Student: The target is a YD repeat-containing protein from Amphritea, with this sequence: MADLQKYNHFYLSYSGIKLPLKLVGPLELSEIENRNTFFASIEDDQGRVTEIAKVVYNEIELHHHYRYHDDDQSLVEAVITADGETHTIQY

The starting binder is a nanobody, numbered sequentially rather than by an antibody scheme: QVQLQESGGGLVQPGGSLRLSCAASGSIARYTEVGWYRQAPGKQREPVAISFSSVYPGYAEPVKGRFTISRDNAQNKVYLQMNSLKPEDTAVYYCWLQSPRTNEESWGQGTQVTVSS

Here is the predicted structure of the unmutated complex.
Amino acid sequence: MADLQKYNHFYLSYSGIKLPLKLVGPLELSEIENRNTFFASIEDDQGRVTEIAKVVYNEIELHHHYRYHDDDQSLVEAVITADGETHTIQY
Amino acid sequence: QVQLQESGGGLVQPGGSLRLSCAASGSIARYTEVGWYRQAPGKQREPVAISFSSVYPGYAEPVKGRFTISRDNAQNKVYLQMNSLKPEDTAVYYCWLQSPRTNEESWGQGTQVTVSS
Repeated sequence: MADLQKYNHFYLSYSGIKLPLKLVGPLELSEIENRNTFFASIEDDQGRVTEIAKVVYNEIELHHHYRYHDDDQSLVEAVITADGETHTIQY
Repeated sequence: QVQLQESGGGLVQPGGSLRLSCAASGSIARYTEVGWYRQAPGKQREPVAISFSSVYPGYAEPVKGRFTISRDNAQNKVYLQMNSLKPEDTAVYYCWLQSPRTNEESWGQGTQVTVSS
């Protein structure tokens, strides 16, 4: 069962391939009740997305964790988990 | 600024294959994000495939399983192997890279791919 309590934003999908993923189609919490697939995210104090989860049938199918340089939007690291495999991208 | 030049485009029948090459004028090893975009007539330029360093490729959904990106940092080249081509893959394909800290982009001039019966 996916731990949705830590996520504070929900979305229909994302656009593009570039990291961090750009989430699109904001959803209210009540709207995800009727969906088999949706995206969830966490932001840091600067409004930068630090985690993204693709939730499919109450399981996290894809997870991204982003770490940023202290003073800008530039990534230091992206950790991608999908299909039981984890990939670490250094910037 | 690194300059990029694509080659390998052309006309191909549906179900066919093409391999695109991109030659860079300098080192690409320091660029985390290197890849390919495309622009079909009347559409916005869209990402197709991005190599994140040498460890992870990302693909747009319509091309997953059919296209394969690779890069050769030693020779400063990027490739796109396109298999099982469809008419909707018809577009100008652009080689692209982005500096990780400055977000400065470099683009090739593009190579036309036409998939038609």

Where do they meet?

Tutor: The binder's CDR2 lies against the target's loop residues Ile17, Lys18 and Leu19 and strand residues Ile80, His87 and Ile89. CDR1 and CDR3 meet target Tyr91, and CDR3 also makes polar contacts with Lys18. All structures and binding effects here are computed estimates, not measurements.

Student: Assume P100K is introduced into the binder. Is binding predicted to drop?

Tutor: Yes, sharply. Pro100 in CDR3 rests against target Tyr91, and with lysine no reliable pose emerges. A flexible, charged chain probably cannot replace proline's compact ring and backbone restraint.

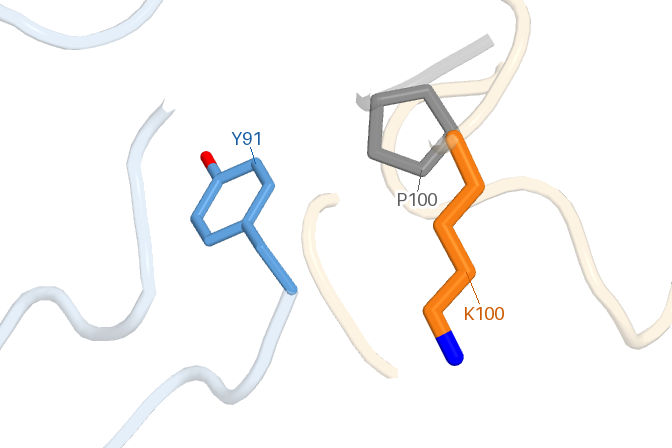
P100K beside target Tyr91, with the old side chain gray, the new one orange and the target blue. Each close-up shows one of several predicted models, with close polar atoms joined by dashes; the text goes by what most predictions agree on, which may be fewer bonds.

Student: Is binding lower or higher after E33Y+Y56V+G58I?

Tutor: Much lower, by prediction. Binder Glu33 had hydrogen-bonded to target Tyr91, Tyr56 had covered target Ile80, His87 and Ile89, and Gly58 had grazed target Ile17. The variant's placement is uncertain, and no single substitution can be blamed.

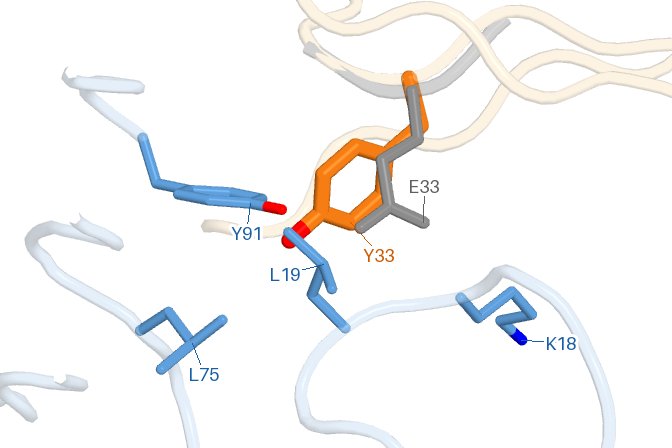
E33Y with target Lys18, Leu19, Leu75 and Tyr91.

Student: How does I50L+F52P+Y56A alter the interaction?

Tutor: It is predicted to be greatly diminished, with no clear binding mode. These CDR2 positions had touched both the target's loop and its strands. Removing two aromatic rings plausibly strips away much of that hydrophobic contact.

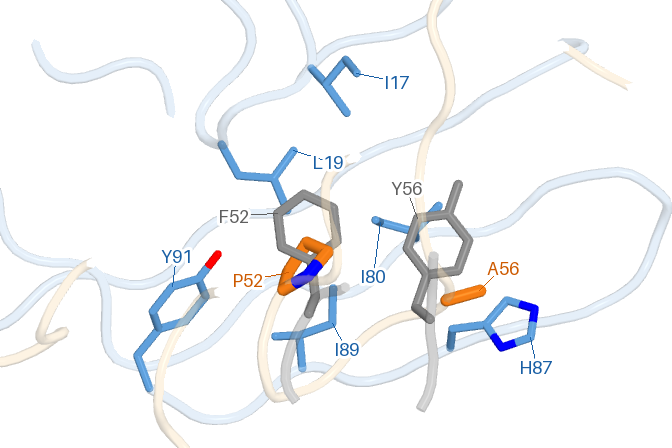
F52P+Y56A with target Ile17, Leu19, Ile80, His87 and Ile89.

Student: Is T32D+Y56F+G58N an upgrade over the starting design?

Tutor: Yes, a predicted upgrade, and it becomes the best design so far. The pose shifts. Binder Phe56, lacking tyrosine's hydroxyl, settles among target Leu19, Leu21, Leu62 and His64, a largely nonpolar patch. Asn58 adds an amide that hydrogen-bonds to target Tyr14 and the backbone of Gly16 and Ile17. Asp32 in CDR1 touches target Ile89, where threonine had met Gln90 and Tyr91. These gains apparently outweigh lost CDR3 contacts with target Lys18 and His69.

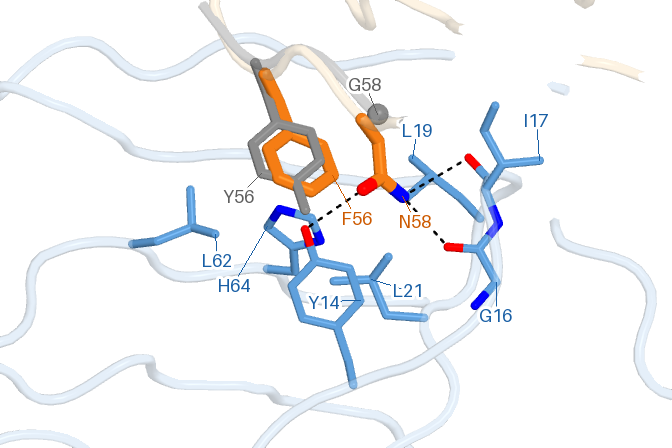
Y56F+G58N with target Tyr14, Gly16, Ile17, Leu19, Leu21, Leu62 and His64.

Student: Would adding F52Y+S53V make it bind any differently?

Tutor: Yes, more strongly in the prediction, so both are carried forward. Tyr52 keeps the ring's contacts with target Leu19 and Ile89 and gains a hydrogen bond to the Ile17 backbone. Val53 touches target His87 and Ile89, as serine did, while binder Val55 newly reaches target Ala82 and Glu85. The added hydroxyl is an appealing explanation, but its effect isn't isolated.

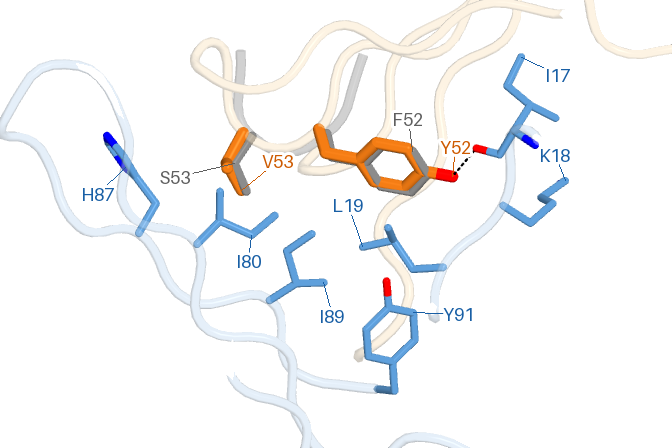
F52Y+S53V with target Ile17, Leu19, His87 and Ile89.

Student: Suppose P100L is introduced. Is binding predicted to drop?

Tutor: Yes, steeply. Pro100 now sits against target Ile89 and Tyr91, and leucine leaves the complex poorly defined. Since both lysine and leucine fare badly, proline's shape or rigidity probably matters more than hydrophobicity alone.

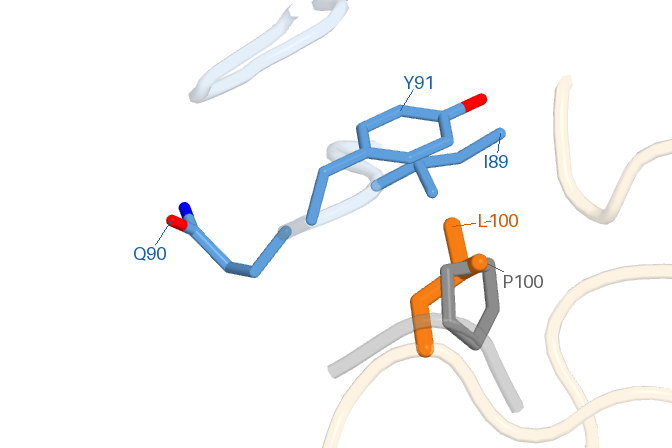
P100L with target Ile89, Gln90 and Tyr91.

Student: Is binding lower or higher after F56H?

Tutor: Far lower, as modelled. Phe56 nestles among target Leu21, Leu62, His64 and Ile80, whereas histidine yields no dependable fit. Its ring may be too polar for those aliphatic neighbours.

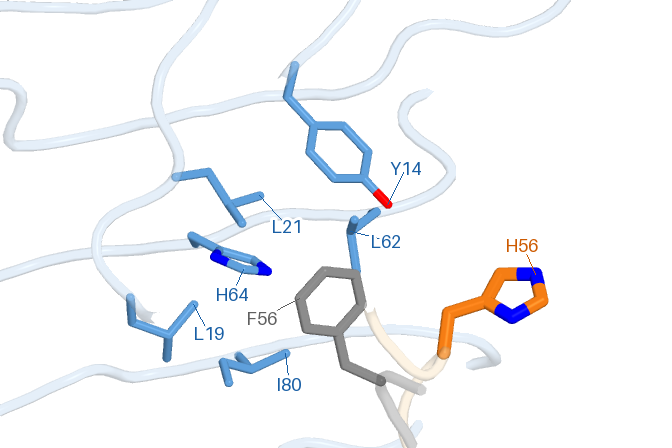
F56H with target Leu21, Leu62, His64 and Ile80.

Student: How does N58D alter the interaction?

Tutor: The predicted interaction is severely diminished, and the pose becomes doubtful. Asn58 hydrogen-bonds to target Tyr14 and the adjoining loop backbone. Aspartate has a similar shape, but cannot donate hydrogen bonds, and its charge may repel backbone carbonyls.

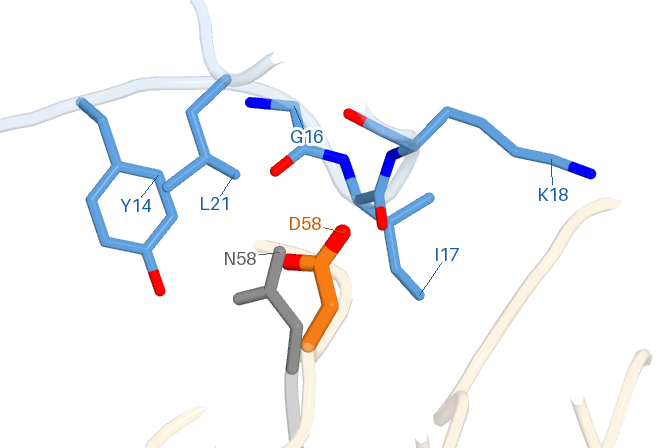
N58D with target Tyr14, Gly16 and Ile17.

Student: Is D32T an upgrade over the best design so far?

Tutor: No, it's a predicted downgrade. Restoring threonine preserves the contact with target Ile89, so the contacts don't explain the preference for aspartate.

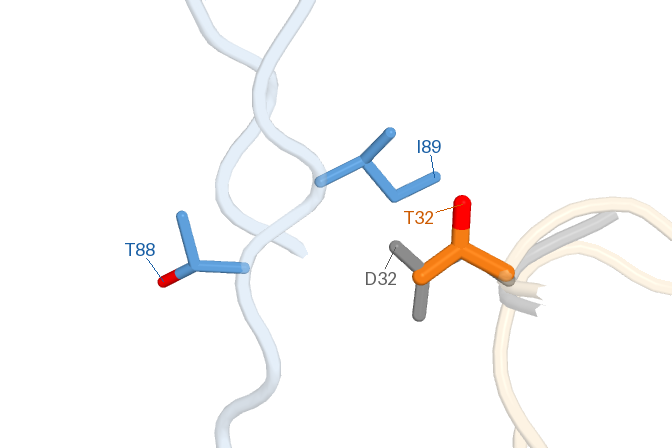
D32T with target Thr88 and Ile89.

Student: Would the binder hold the target any differently with F56S?

Tutor: Yes, it is expected to bind far more weakly, with no settled orientation. Small, polar serine presumably cannot fill the space between target Leu21, Leu62, His64 and Ile80 as phenylalanine does.

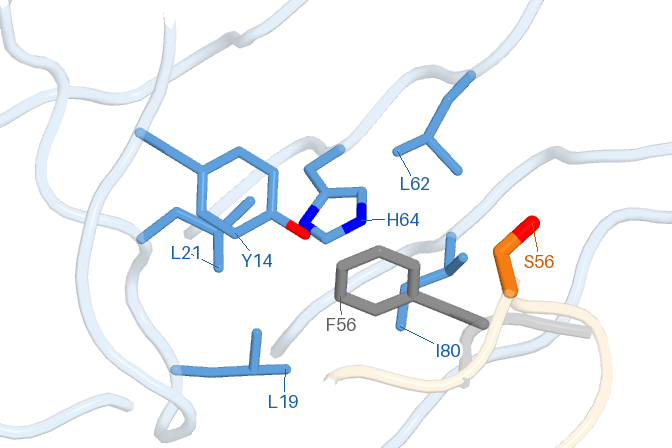
F56S with target Leu21, Leu62, His64 and Ile80.

Student: Assume E33Y+I50L+Y52K is introduced. Is binding predicted to drop?

Tutor: Yes, heavily, and the new contacts can't be trusted. Binder Glu33 had hydrogen-bonded to target Tyr91, Ile50 had leaned on target Ile17 and Lys18, and Tyr52 had spanned target Leu19 and Ile89. Lysine's charge seems ill suited there, though any of the three could contribute.

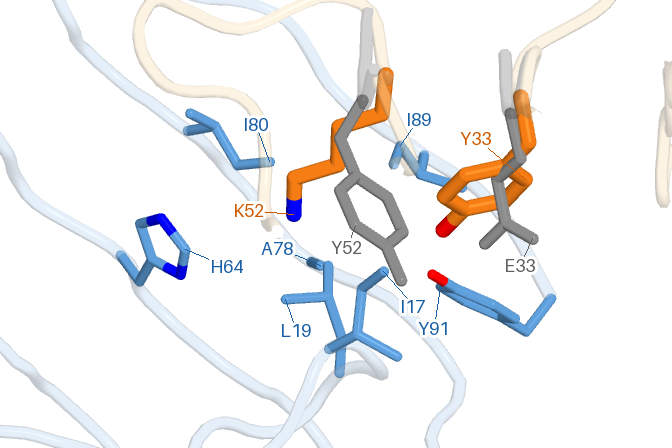
E33Y+Y52K with target Ile17, Leu19, Ile89 and Tyr91.

Student: Is binding lower or higher after D32S+V53G+R101G?

Tutor: Lower, by prediction. Ser32 gains a hydrogen bond to target His87, while Gly53 gives up most of valine's contact. Gly101 keeps the backbone hydrogen bond with target Gln90 but loses arginine's packing there, and binder Pro100 comes away from target Ile89 and Tyr91. A looser CDR3 may be responsible.

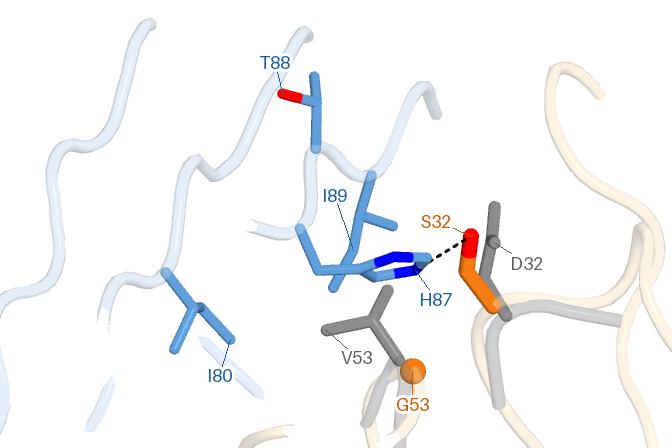
D32S+V53G with target Ile80, His87, Thr88 and Ile89.

Student: How does V53G alone alter the interaction?

Tutor: It is predicted to be enhanced, making this the best design so far. Gly53 only brushes target His87, but binder Asp32 now hydrogen-bonds to that histidine, and Tyr52 and Val55 reach target Ile80. Removing bulk seems to let neighbours fit better, despite Glu33 losing its bond to target Tyr91 and Val55 leaving target Ala82. The previous variant's loss therefore points to D32S, R101G or both.

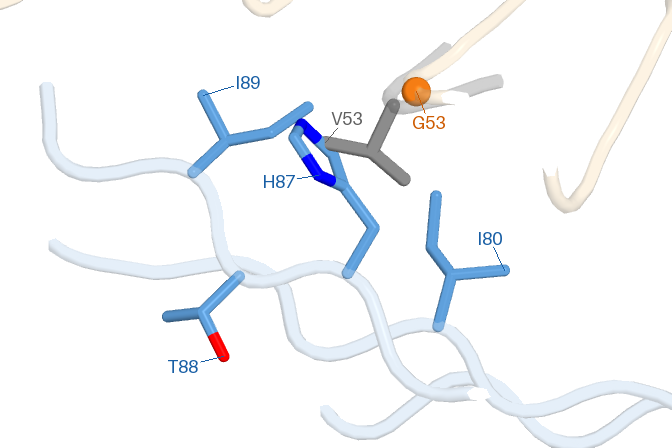
V53G with target Ile80, His87, Thr88 and Ile89.

Student: Is D32S+Y52F an upgrade over that design?

Tutor: No, it's a large predicted downgrade, with an unreliable pose. Phenylalanine lacks the hydroxyl that presumably bonds to the target's Ile17 backbone, and serine replaces the carboxylate beside target His87. Their separate costs are unknown.

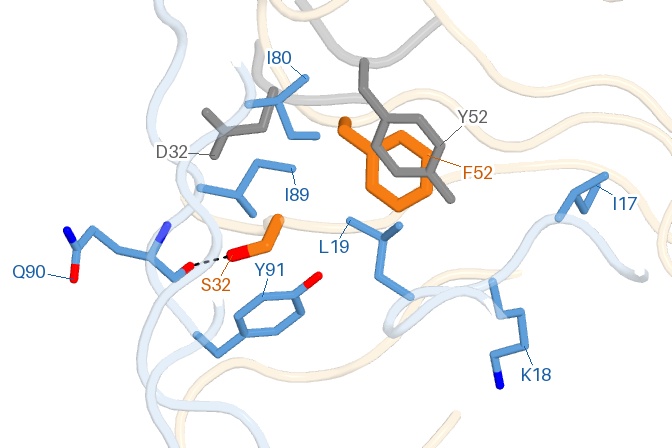
D32S+Y52F with target Ile17, Leu19, Ile80 and Ile89.

Student: Would D32E+Y52F+N58D make it bind any differently?

Tutor: Yes, much more weakly in the model, which finds no convincing arrangement. All three positions had supplied hydrogen bonds, to target His87, Tyr14 or the loop backbone. N58D was already damaging alone, so this says little about glutamate at binder position 32.

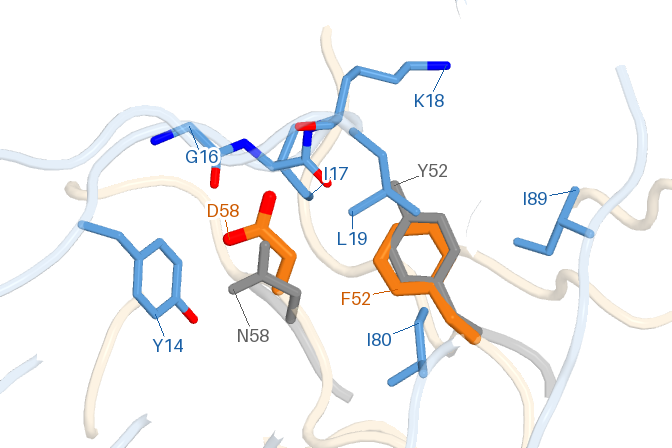
Y52F+N58D with target Tyr14, Gly16, Ile17 and Leu19.

Student: Suppose Y52D is introduced. Is binding predicted to drop?

Tutor: Yes, drastically, leaving the binder's position unresolved. Tyr52 links the target's Ile17 backbone with its Leu19, Ile80 and Ile89. Aspartate is probably too short for that, and burying its charge would be costly.

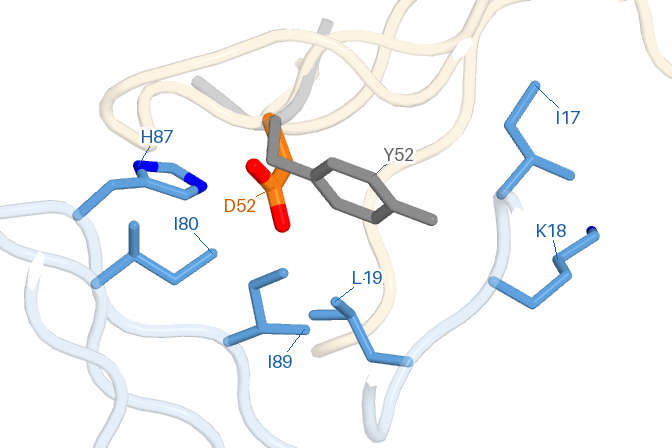
Y52D with target Ile17, Leu19, Ile80 and Ile89.

Student: Is binding lower or higher after D32V+I50E+R101T?

Tutor: Predicted binding is far lower, with no trustworthy geometry. Valine cannot reproduce Asp32's hydrogen bond to target His87, glutamate puts charge where Ile50 met target Ile17, and threonine shortens the side chain beside target Gln90. Each might hurt.

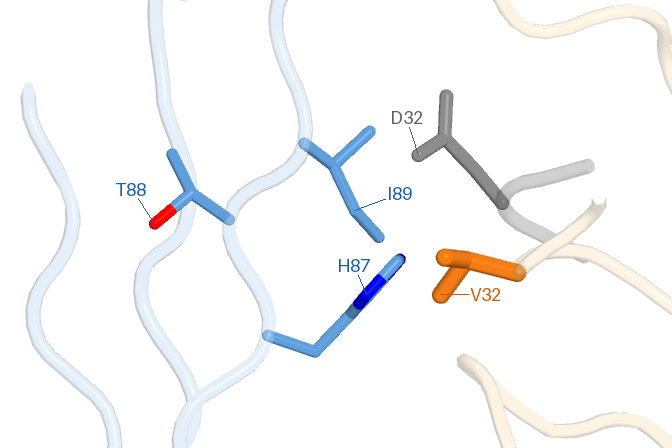
D32V with target His87, Thr88 and Ile89.

Student: How does Y52W+R101W alter the interaction?

Tutor: It is greatly diminished in the prediction, and the docking is uncertain. Tryptophan may be too bulky for Tyr52's place among target Leu19, Ile80 and Ile89, although replacing Arg101 beside target Gln90 could also matter.

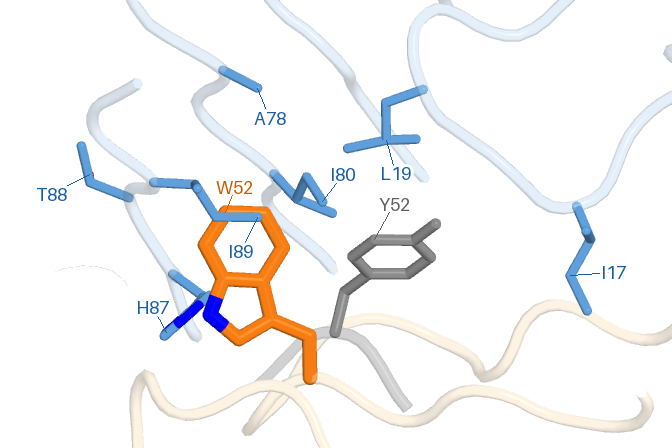
Y52W with target Ile17, Leu19, Ile80 and Ile89.

Student: Is Y52L+P100L+R101L an upgrade over the best design so far?

Tutor: No, it's a major predicted downgrade, without a credible pose. Leu52 cannot supply tyrosine's hydrogen bond to target Ile17, and the CDR3 substitutions alter the stretch facing target Ile89, Gln90 and Tyr91. P100L was harmful alone and might suffice to explain this.

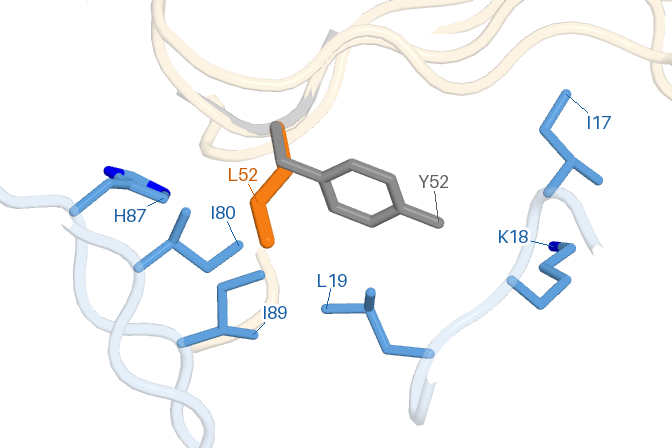
Y52L with target Ile17, Leu19, Ile80 and Ile89.

Student: Which design comes out best overall?

Tutor: The one carrying T32D+F52Y+S53G+Y56F+G58N. It is predicted to bind far better than the start, with a confidently modelled interface: QVQLQESGGGLVQPGGSLRLSCAASGSIARYDEVGWYRQAPGKQREPVAISYGSVFPNYAEPVKGRFTISRDNAQNKVYLQMNSLKPEDTAVYYCWLQSPRTNEESWGQGTQVTVSS

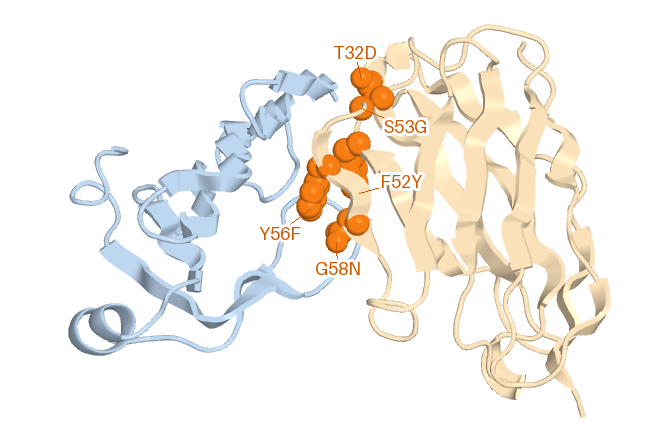
The final complex, with the target pale blue, the binder pale orange and side chains that differ from the start as orange spheres.

Student: What does this target want from a binder?

Tutor: The predictions favor a CDR2 that combines hydrophobic contact with hydrogen bonds to the target's loop backbone. That means a nonpolar ring, Phe56, against target Leu21, Leu62, His64 and Ile80; a hydroxyl-bearing ring, Tyr52, between the target's loop and strands; and a neutral amide, Asn58, at target Tyr14, Gly16 and Ile17. Binder Ile50 and Val55 add nonpolar contact, while Gly53 seems to give its neighbours room.

Outside CDR2, they favor Asp32 beside target His87 and Pro100 against target Ile89 and Tyr91, with the backbone of binder Arg101 bonded to target Gln90. On the binder, they argue against histidine or serine at 56, aspartate at 52 or 58, threonine at 32, and lysine or leucine at 100. Even similar-looking substitutions deserve caution when they remove a hydrogen-bond donor or bring polarity into the hydrophobic patch.